# Nanobody variants against a dTTP/UTP pyrophosphatase

The target is a dTTP/UTP pyrophosphatase from Bacteroidota.

Target sequence: MENVITDILNPGKFRIVLASQSPRRRELLSQLGLSFEVASKDVDESFPPHLHPADAARYIAERKAREFSGDWPDALVITADTIVTIDGQILGKPADAAAARGMLHRLSGRAHEVITAVAFSWQGQIHVFHETTEVRFRALATWEIEHYITNYRPFDKAGAYGIQEWIGMAAIETVTGSYTNVVGLPTARVYQELQRIAGVLLRA

Starting nanobody, numbered sequentially along the chain: QLQLVESGGGLVQAGGSLRLSCTASGSYFRMGWFRQGPGKEREFVAVILSGGGRIYYVDSVKGRFTISRDNAKNTLYLQMNSLKSEDTAVYYCAAATGFLSEYDYWGKGTRVTVSS

Modelled complex:
Amino acid sequence: MENVITDILNPGKFRIVLASQSPRRRELLSQLGLSFEVASKDVDESFPPHLHPADAARYIAERKAREFSGDWPDALVITADTIVTIDGQILGKPADAAAARGMLHRLSGRAHEVITAVAFSWQGQIHVFHETTEVRFRALATWEIEHYITNYRPFDKAGAYGIQEWIGMAAIETVTGSYTNVVGLPTARVYQELQRIAGVLLRA
Amino acid sequence: QLQLVESGGGLVQAGGSLRLSCTASGSYFRMGWFRQGPGKEREFVAVILSGGGRIYYVDSVKGRFTISRDNAKNTLYLQMNSLKSEDTAVYYCAAATGFLSEYDYWGKGTRVTVSS
């Protein structure tokens, strides 16, 4: 039995590298049917303070791509960055339980946006795109916030939550847009962008 | 404004060889060869990427055709061996300037005729 998706997405059999420390992104890309290698290194994720949230996500994804491009001269390198924003303000990863609590109280009973930017880098050229998903929480009781922080320890997640975890099952009223974008990678859009590359590579 | 100039076409007996050349006036992401036989649509033949030199051939020419390049001269070559009558076509050099770009830059073509 042959994997038709792998051949459709990469008919030229070029090396593809996911440059990310996120296990969620690795799993999502693997489930899409792509064959790839994984690489990571620490990259400065700072950005100019006046950028709109989508521009900040794109800036970080692009910076990651430039940092890895020299390491992988023969590969299509994929990088990403996920930002949670509410009222135009970016919520980063909480440093501790107190920060996580504050973030979850801010998200409680409200809609917010999750933005994941993705950069493709190949032989010194970079293509950047992003997707935005709106997520609405119902009002969270204080004990629910404490339960989630204590048992799930969401310190590695922007906005102090993972949609795949208990809180996503118990407390999300609506998701408008890509679900996988909230998890960490807009897989439908990534699939389309890979098909664009495949579609032009060998075609007149 | 990338310009591509092909040369090397001609008349050759079946089983013979020809070498096509294509000189580019500027930078590219990928460059390759396409051909159009009588009454047929233009088809992909071979391509090379500018960086690591990854190469792909259409199945019908594998083992017979070799793509190569001279970066100092910014010139792409197609060595065509064991030529068959079905290889008769106008051969075009083409280039794309990005990995999401179509082949937007084309030479005028060079005719290859393989006689039996």

All structures and binding outcomes here are computational predictions, not measurements.

1. F99W is predicted to impair binding severely. In the starting design, the first parent, binder Phe99 sits among target Phe120, Trp122, Gln125, His127 and Ile197. The variant cannot be placed reliably on the target, which suggests that this largely hydrophobic site has no room for the bigger indole ring. Phe99 stays.

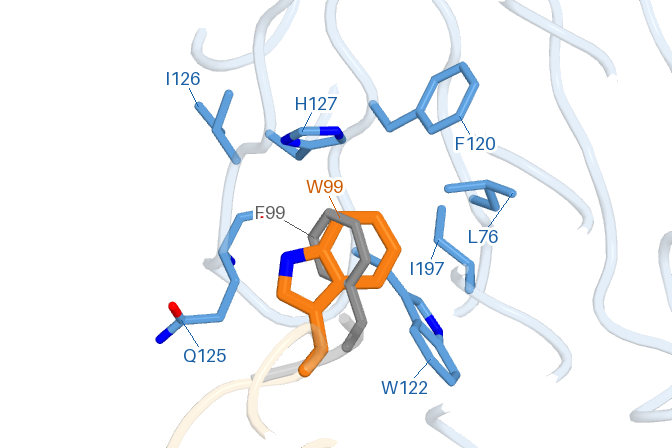
F99W near target Phe120, Trp122, His127 and Ile197, with the old side chain gray, the new one orange and target residues blue. In every panel, a dashed line is a polar contact in that particular model; some don't hold up in repeat predictions, and the text doesn't count them.

2. F29R sharply impairs predicted binding. Binder Phe29 lies against target Trp122 and Gln123, and with arginine the model finds no dependable binding mode. A flexible, charged side chain is probably a poor substitute for a ring at this spot. The parent is unchanged.

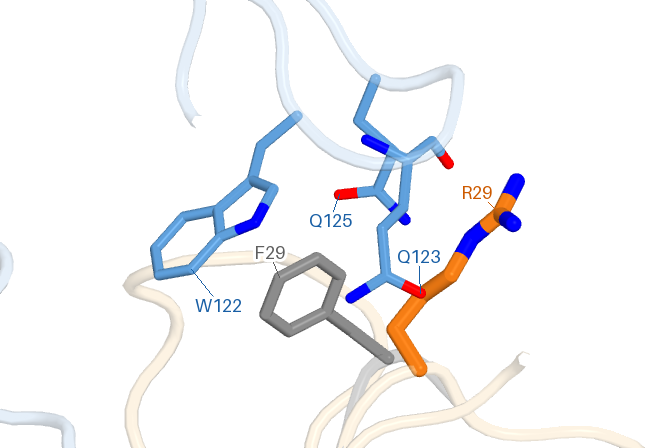
F29R overlaid on the parent's pose, beside target Trp122, Gln123 and Gln125.

3. Y56I is predicted to improve binding. Binder Tyr56 rests only on target Leu202, whereas isoleucine also reaches target Gly12 and Leu201. The branched aliphatic side chain may fit more closely between the target's N-terminal loop and C-terminal tail in this parent. The variant becomes the new parent.

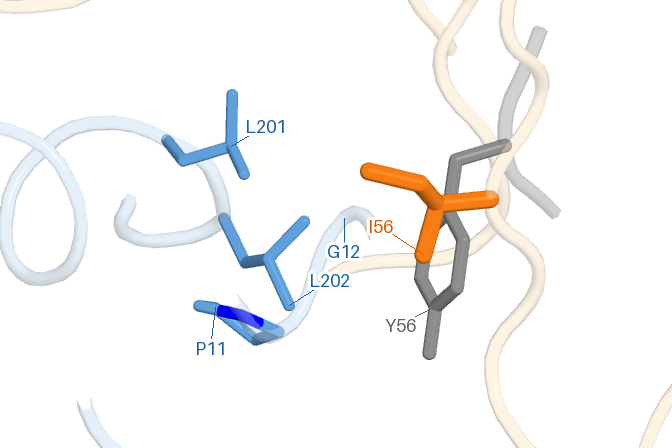
Y56I with target Pro11, Gly12, Leu201 and Leu202.

4. R54Y leaves predicted binding about the same. Binder Arg54 touches target Lys13 and hydrogen-bonds to its backbone. Tyrosine bonds to the backbone of target Gly12 instead and lies against Gly12, Phe14 and Leu201. Binder Phe29 and Leu49 pick up target Gln125 and Gln123, respectively, while binder Ile56 loses Leu201. These exchanges may offset one another, and the mutation is not kept.

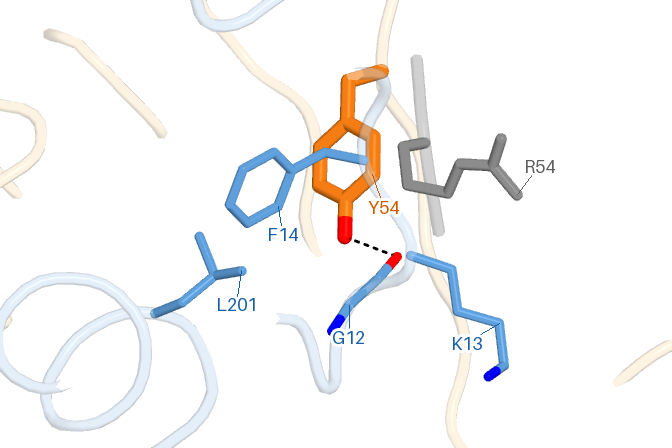
R54Y with target Gly12, Lys13, Phe14 and Leu201.

5. With L100V, binding is predicted to be greatly impaired. Binder Leu100 spans target His127, on a strand, and Arg196 and Ile197, on a helix. The variant has no trustworthy pose. Valine is also hydrophobic, but it is shorter and branches nearer the backbone, so it may fail to bridge the two elements. Leu100 stays.

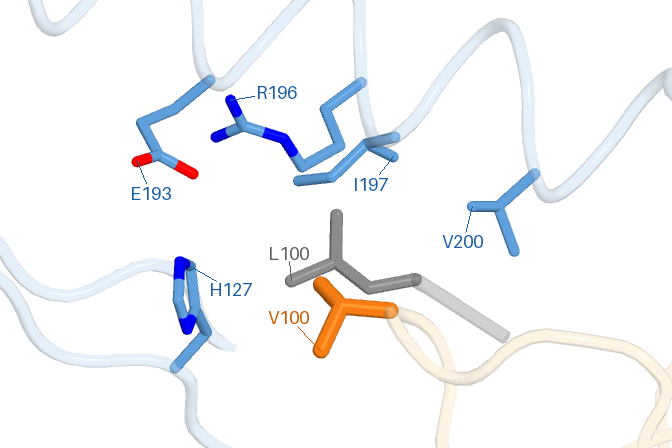
L100V with target His127, Glu193, Arg196, Ile197 and Val200.

6. Y103R is expected to impair binding strongly. Binder Tyr103 leans on target Leu201 and hydrogen-bonds to its backbone. Arginine can also donate hydrogen bonds, yet the variant yields no reliable complex, so the ring's shape and packing against the tail probably matter too. The parent keeps Tyr103.

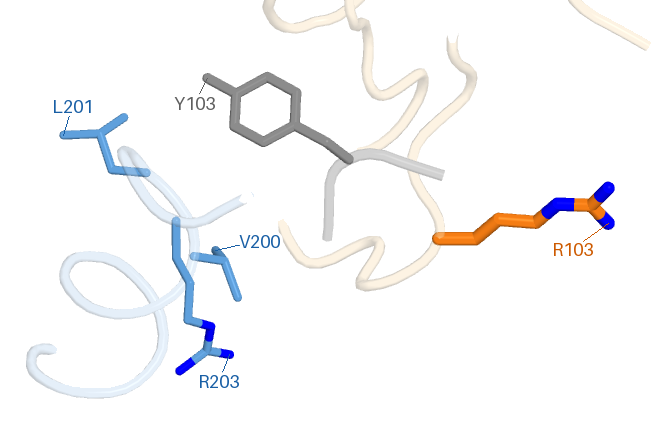
Y103R overlaid on the parent's pose, beside target Val200, Leu201 and Arg203.

7. S50T makes little difference to predicted binding. Serine and threonine at this binder position both only graze target Gln123, so the added methyl group seems to find nothing useful to contact. Ser50 is retained.

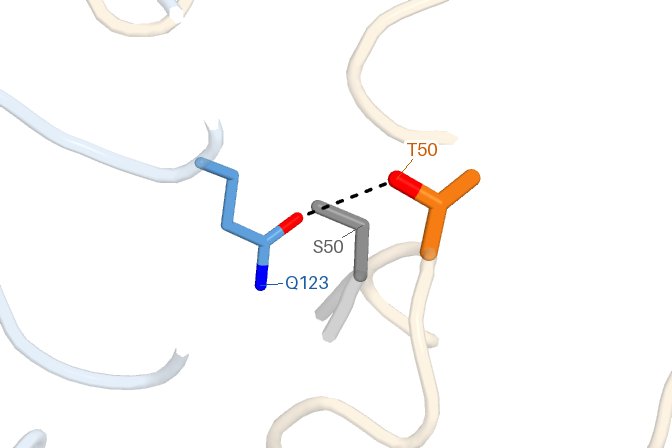
S50T beside target Gln123.

8. R54N improves predicted binding. The binder gives up arginine's contacts with target Lys13, and asparagine instead meets target Phe14 and hydrogen-bonds to the backbone of Asp74. Binder Leu49 also gains contact with target Gln123. The short amide may help by tying this position to a different target loop. The parent now carries Asn54 and Ile56.

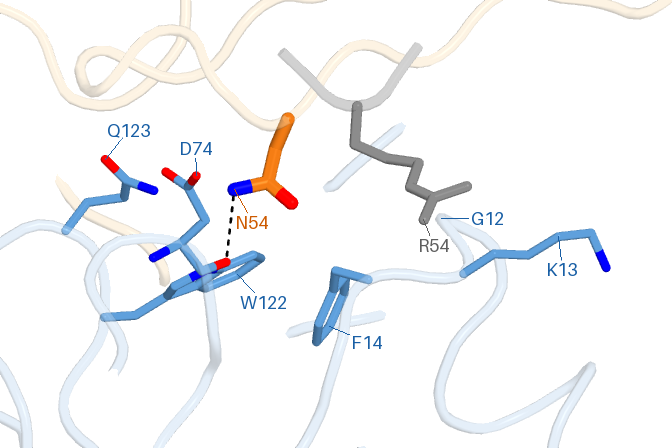
R54N with target Lys13, Phe14, Asp74 and Gln123.

9. Together, F29L, V47K, S50T and S101K are predicted to impair binding severely. In the parent, Phe29 covers target Trp122, Gln123 and Gln125, while binder Val47, Ser50 and Ser101 merely brush target Leu202, Gln123 and Val200, respectively. The variant's placement is uncertain. Losing the ring or putting lysines near hydrophobic tail residues could be responsible, but the effects cannot be separated; only S50T has been tested alone, with little effect. None is kept.

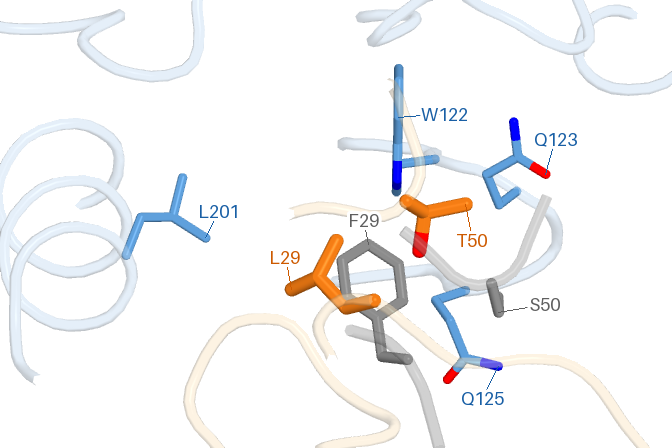
F29L and S50T with target Trp122, Gln123, Gln125 and Leu201.

10. Predicted binding is essentially unchanged by I56Y. Binder Ile56 contacts target Gly12, Leu201 and Leu202. Tyrosine loses Leu201 but adds packing and a backbone hydrogen bond with target Pro11. Isoleucine's advantage in variant 3 thus seems to depend on its surroundings, perhaps on binder residue 54, which has since changed. The parent keeps Ile56.

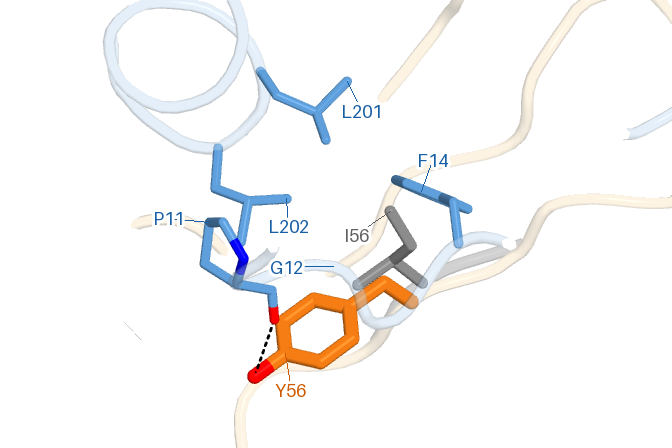
I56Y with target Pro11, Gly12, Leu201 and Leu202.

11. L100M is predicted to be roughly neutral. Like leucine, methionine at this binder position contacts target His127, Arg196 and Ile197. Taken with the valine result, this suggests that the site needs a hydrophobic side chain of sufficient reach and is less particular about its exact shape. Leu100 remains.

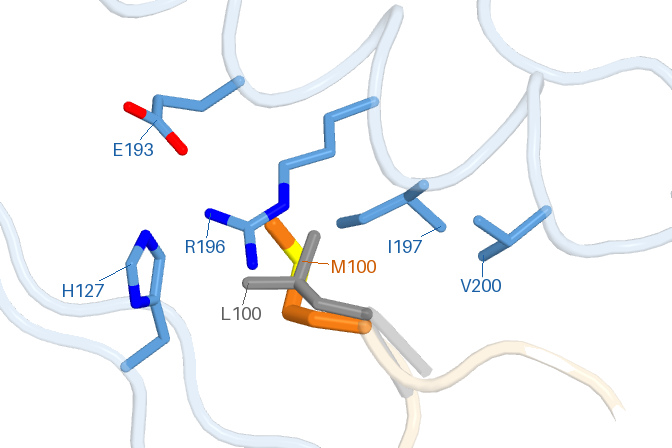
L100M with target His127, Arg196 and Ile197.

12. The combination of F29S, G53Y, F99E and S101I drastically impairs predicted binding. It removes binder Phe29 from target Trp122, Gln123 and Gln125, and puts a carboxylate where binder Phe99 nestles among target Phe120, Trp122, Ile126 and Ile197. Binder Gly53 and Ser101 have only marginal contact with target Asp74 and Val200, respectively. No credible pose emerges. Loss of both rings is a plausible cause, although no mutation is isolated, and the parent stands.

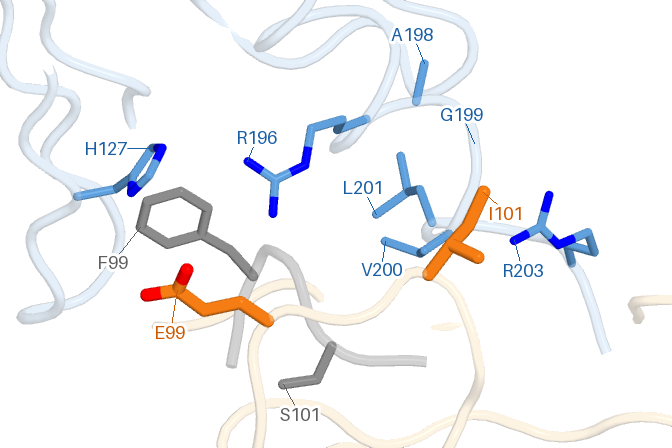
F99E and S101I overlaid on the parent's pose, near target His127, Arg196, Val200 and Leu201.

13. Together, G51S, N54W, I56Y and E102Q are predicted to improve binding. Binder Ser51 keeps glycine's backbone hydrogen bond to target Gln123 and adds side-chain bonds to Asp74 and Gln123. Binder Trp54 trades asparagine's bond to the target Asp74 backbone for one to the Gly12 backbone, and its broad ring covers target Gly12, Phe14, Trp122, Leu201 and Leu202. Binder Tyr56 gives up target Leu201, gains Lys13 and bonds to the Pro11 backbone. Binder Gln102 loses glutamate's salt bridge with target Arg203 and only skims Val200. Elsewhere, the backbone of binder Phe29 gains a bond to target Gln123, that of binder Phe99 loses one to target Gln125, and binder Arg30 stops packing against target Val200. The wider aromatic packing and new hydrogen bonds may outweigh the losses, but no single mutation can be credited. All four pass into the parent.

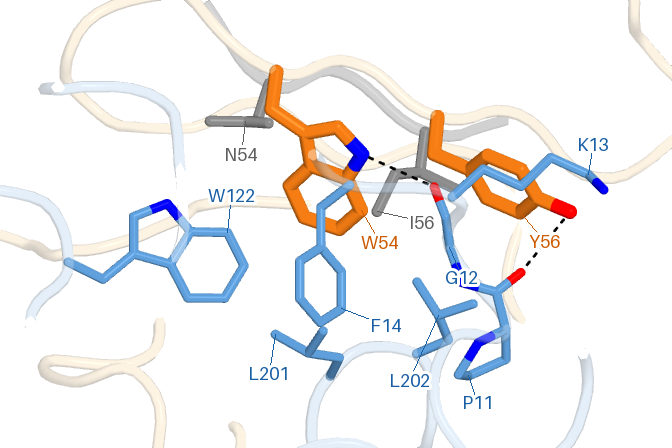
N54W and I56Y with target Pro11, Gly12, Phe14, Trp122, Leu201 and Leu202.

14. A variant with R30A, L49T, W54K and G98K is predicted to impair binding greatly. In the parent, Arg30 bonds to the backbone of target Val200 and Leu201, Leu49 rests on target Trp122 and Gln123, Trp54 covers its hydrophobic patch, and Gly98 just reaches target Gln125. The variant does not settle convincingly on the target. Lost packing, lost hydrogen bonds and the new lysines could each contribute. The mutations are dropped.

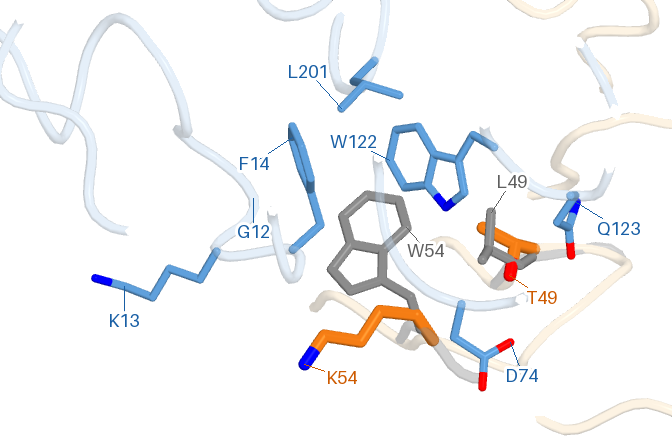
W54K and L49T overlaid on the parent's pose, near target Phe14, Trp122, Gln123 and Leu201.

15. R30Y impairs predicted binding. Tyrosine still touches target Leu201 but lacks arginine's hydrogen bonds to the Val200 and Leu201 backbone. Binder Phe34 also loses target Leu202, while binder Phe29 gains target Gln125. A guanidinium group can donate to neighboring carbonyls at once, which probably helps hold the target's tail in place. Arg30 stays.

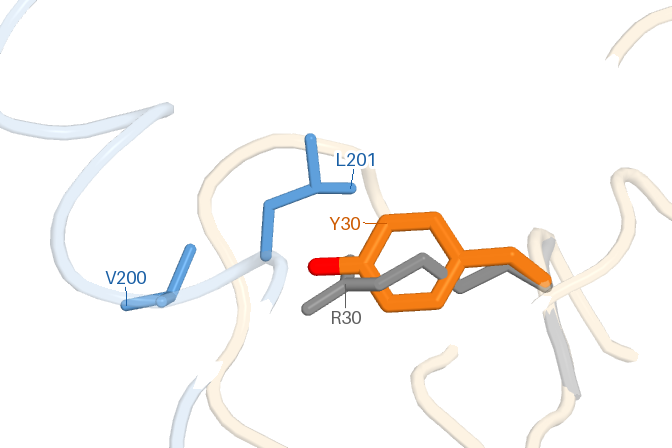
R30Y with target Val200 and Leu201.

16. Y56H has no appreciable effect on predicted binding. Histidine keeps the binder's contacts with target Gly12 and Leu202 but loses Lys13 and the bond to the Pro11 backbone, so those two interactions appear to contribute little. The parent keeps Tyr56.

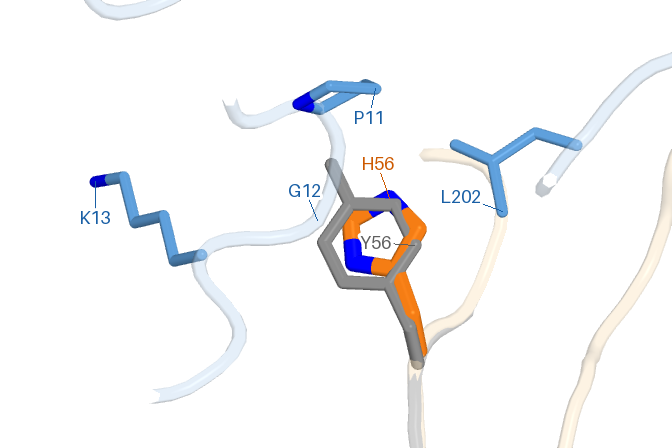
Y56H with target Pro11, Gly12, Lys13 and Leu202.

The best design is variant 13, which is predicted to bind far better than the starting nanobody. Its net mutations are G51S, R54W and E102Q, since position 56 has returned to tyrosine.

Final sequence: QLQLVESGGGLVQAGGSLRLSCTASGSYFRMGWFRQGPGKEREFVAVILSSGGWIYYVDSVKGRFTISRDNAKNTLYLQMNSLKSEDTAVYYCAAATGFLSQYDYWGKGTRVTVSS

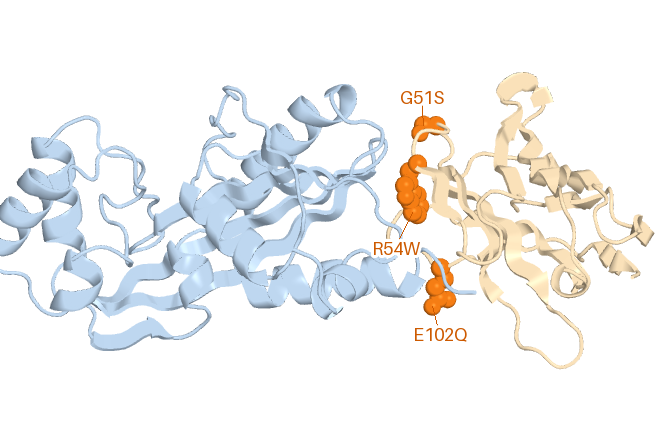
The final complex, with the target pale blue, the binder pale orange and the side chains that differ from the start as orange spheres.

The predictions favor a binder that covers the target's hydrophobic surface around Trp122 and Ile197 and hydrogen-bonds to the backbone of its C-terminal tail. On the binder, that means phenylalanine at 29 and 99, leucine or methionine at 100, and Arg30 and Tyr103 against the tail. Ser51, bonding to target Asp74 and Gln123, and Trp54, bridging target Phe14, Trp122 and the tail, are favored as part of a combination that also does without the salt bridge from binder position 102. Binder position 56 accepts tyrosine, isoleucine or histidine depending on its neighbors, and 50 takes serine or threonine.

The predictions argue against a larger ring at binder position 99, a shorter side chain at 100, arginine in place of the rings at 29 or 103, and giving up the hydrogen bonds of Arg30. Combinations that remove interface rings while adding charged residues also fare poorly.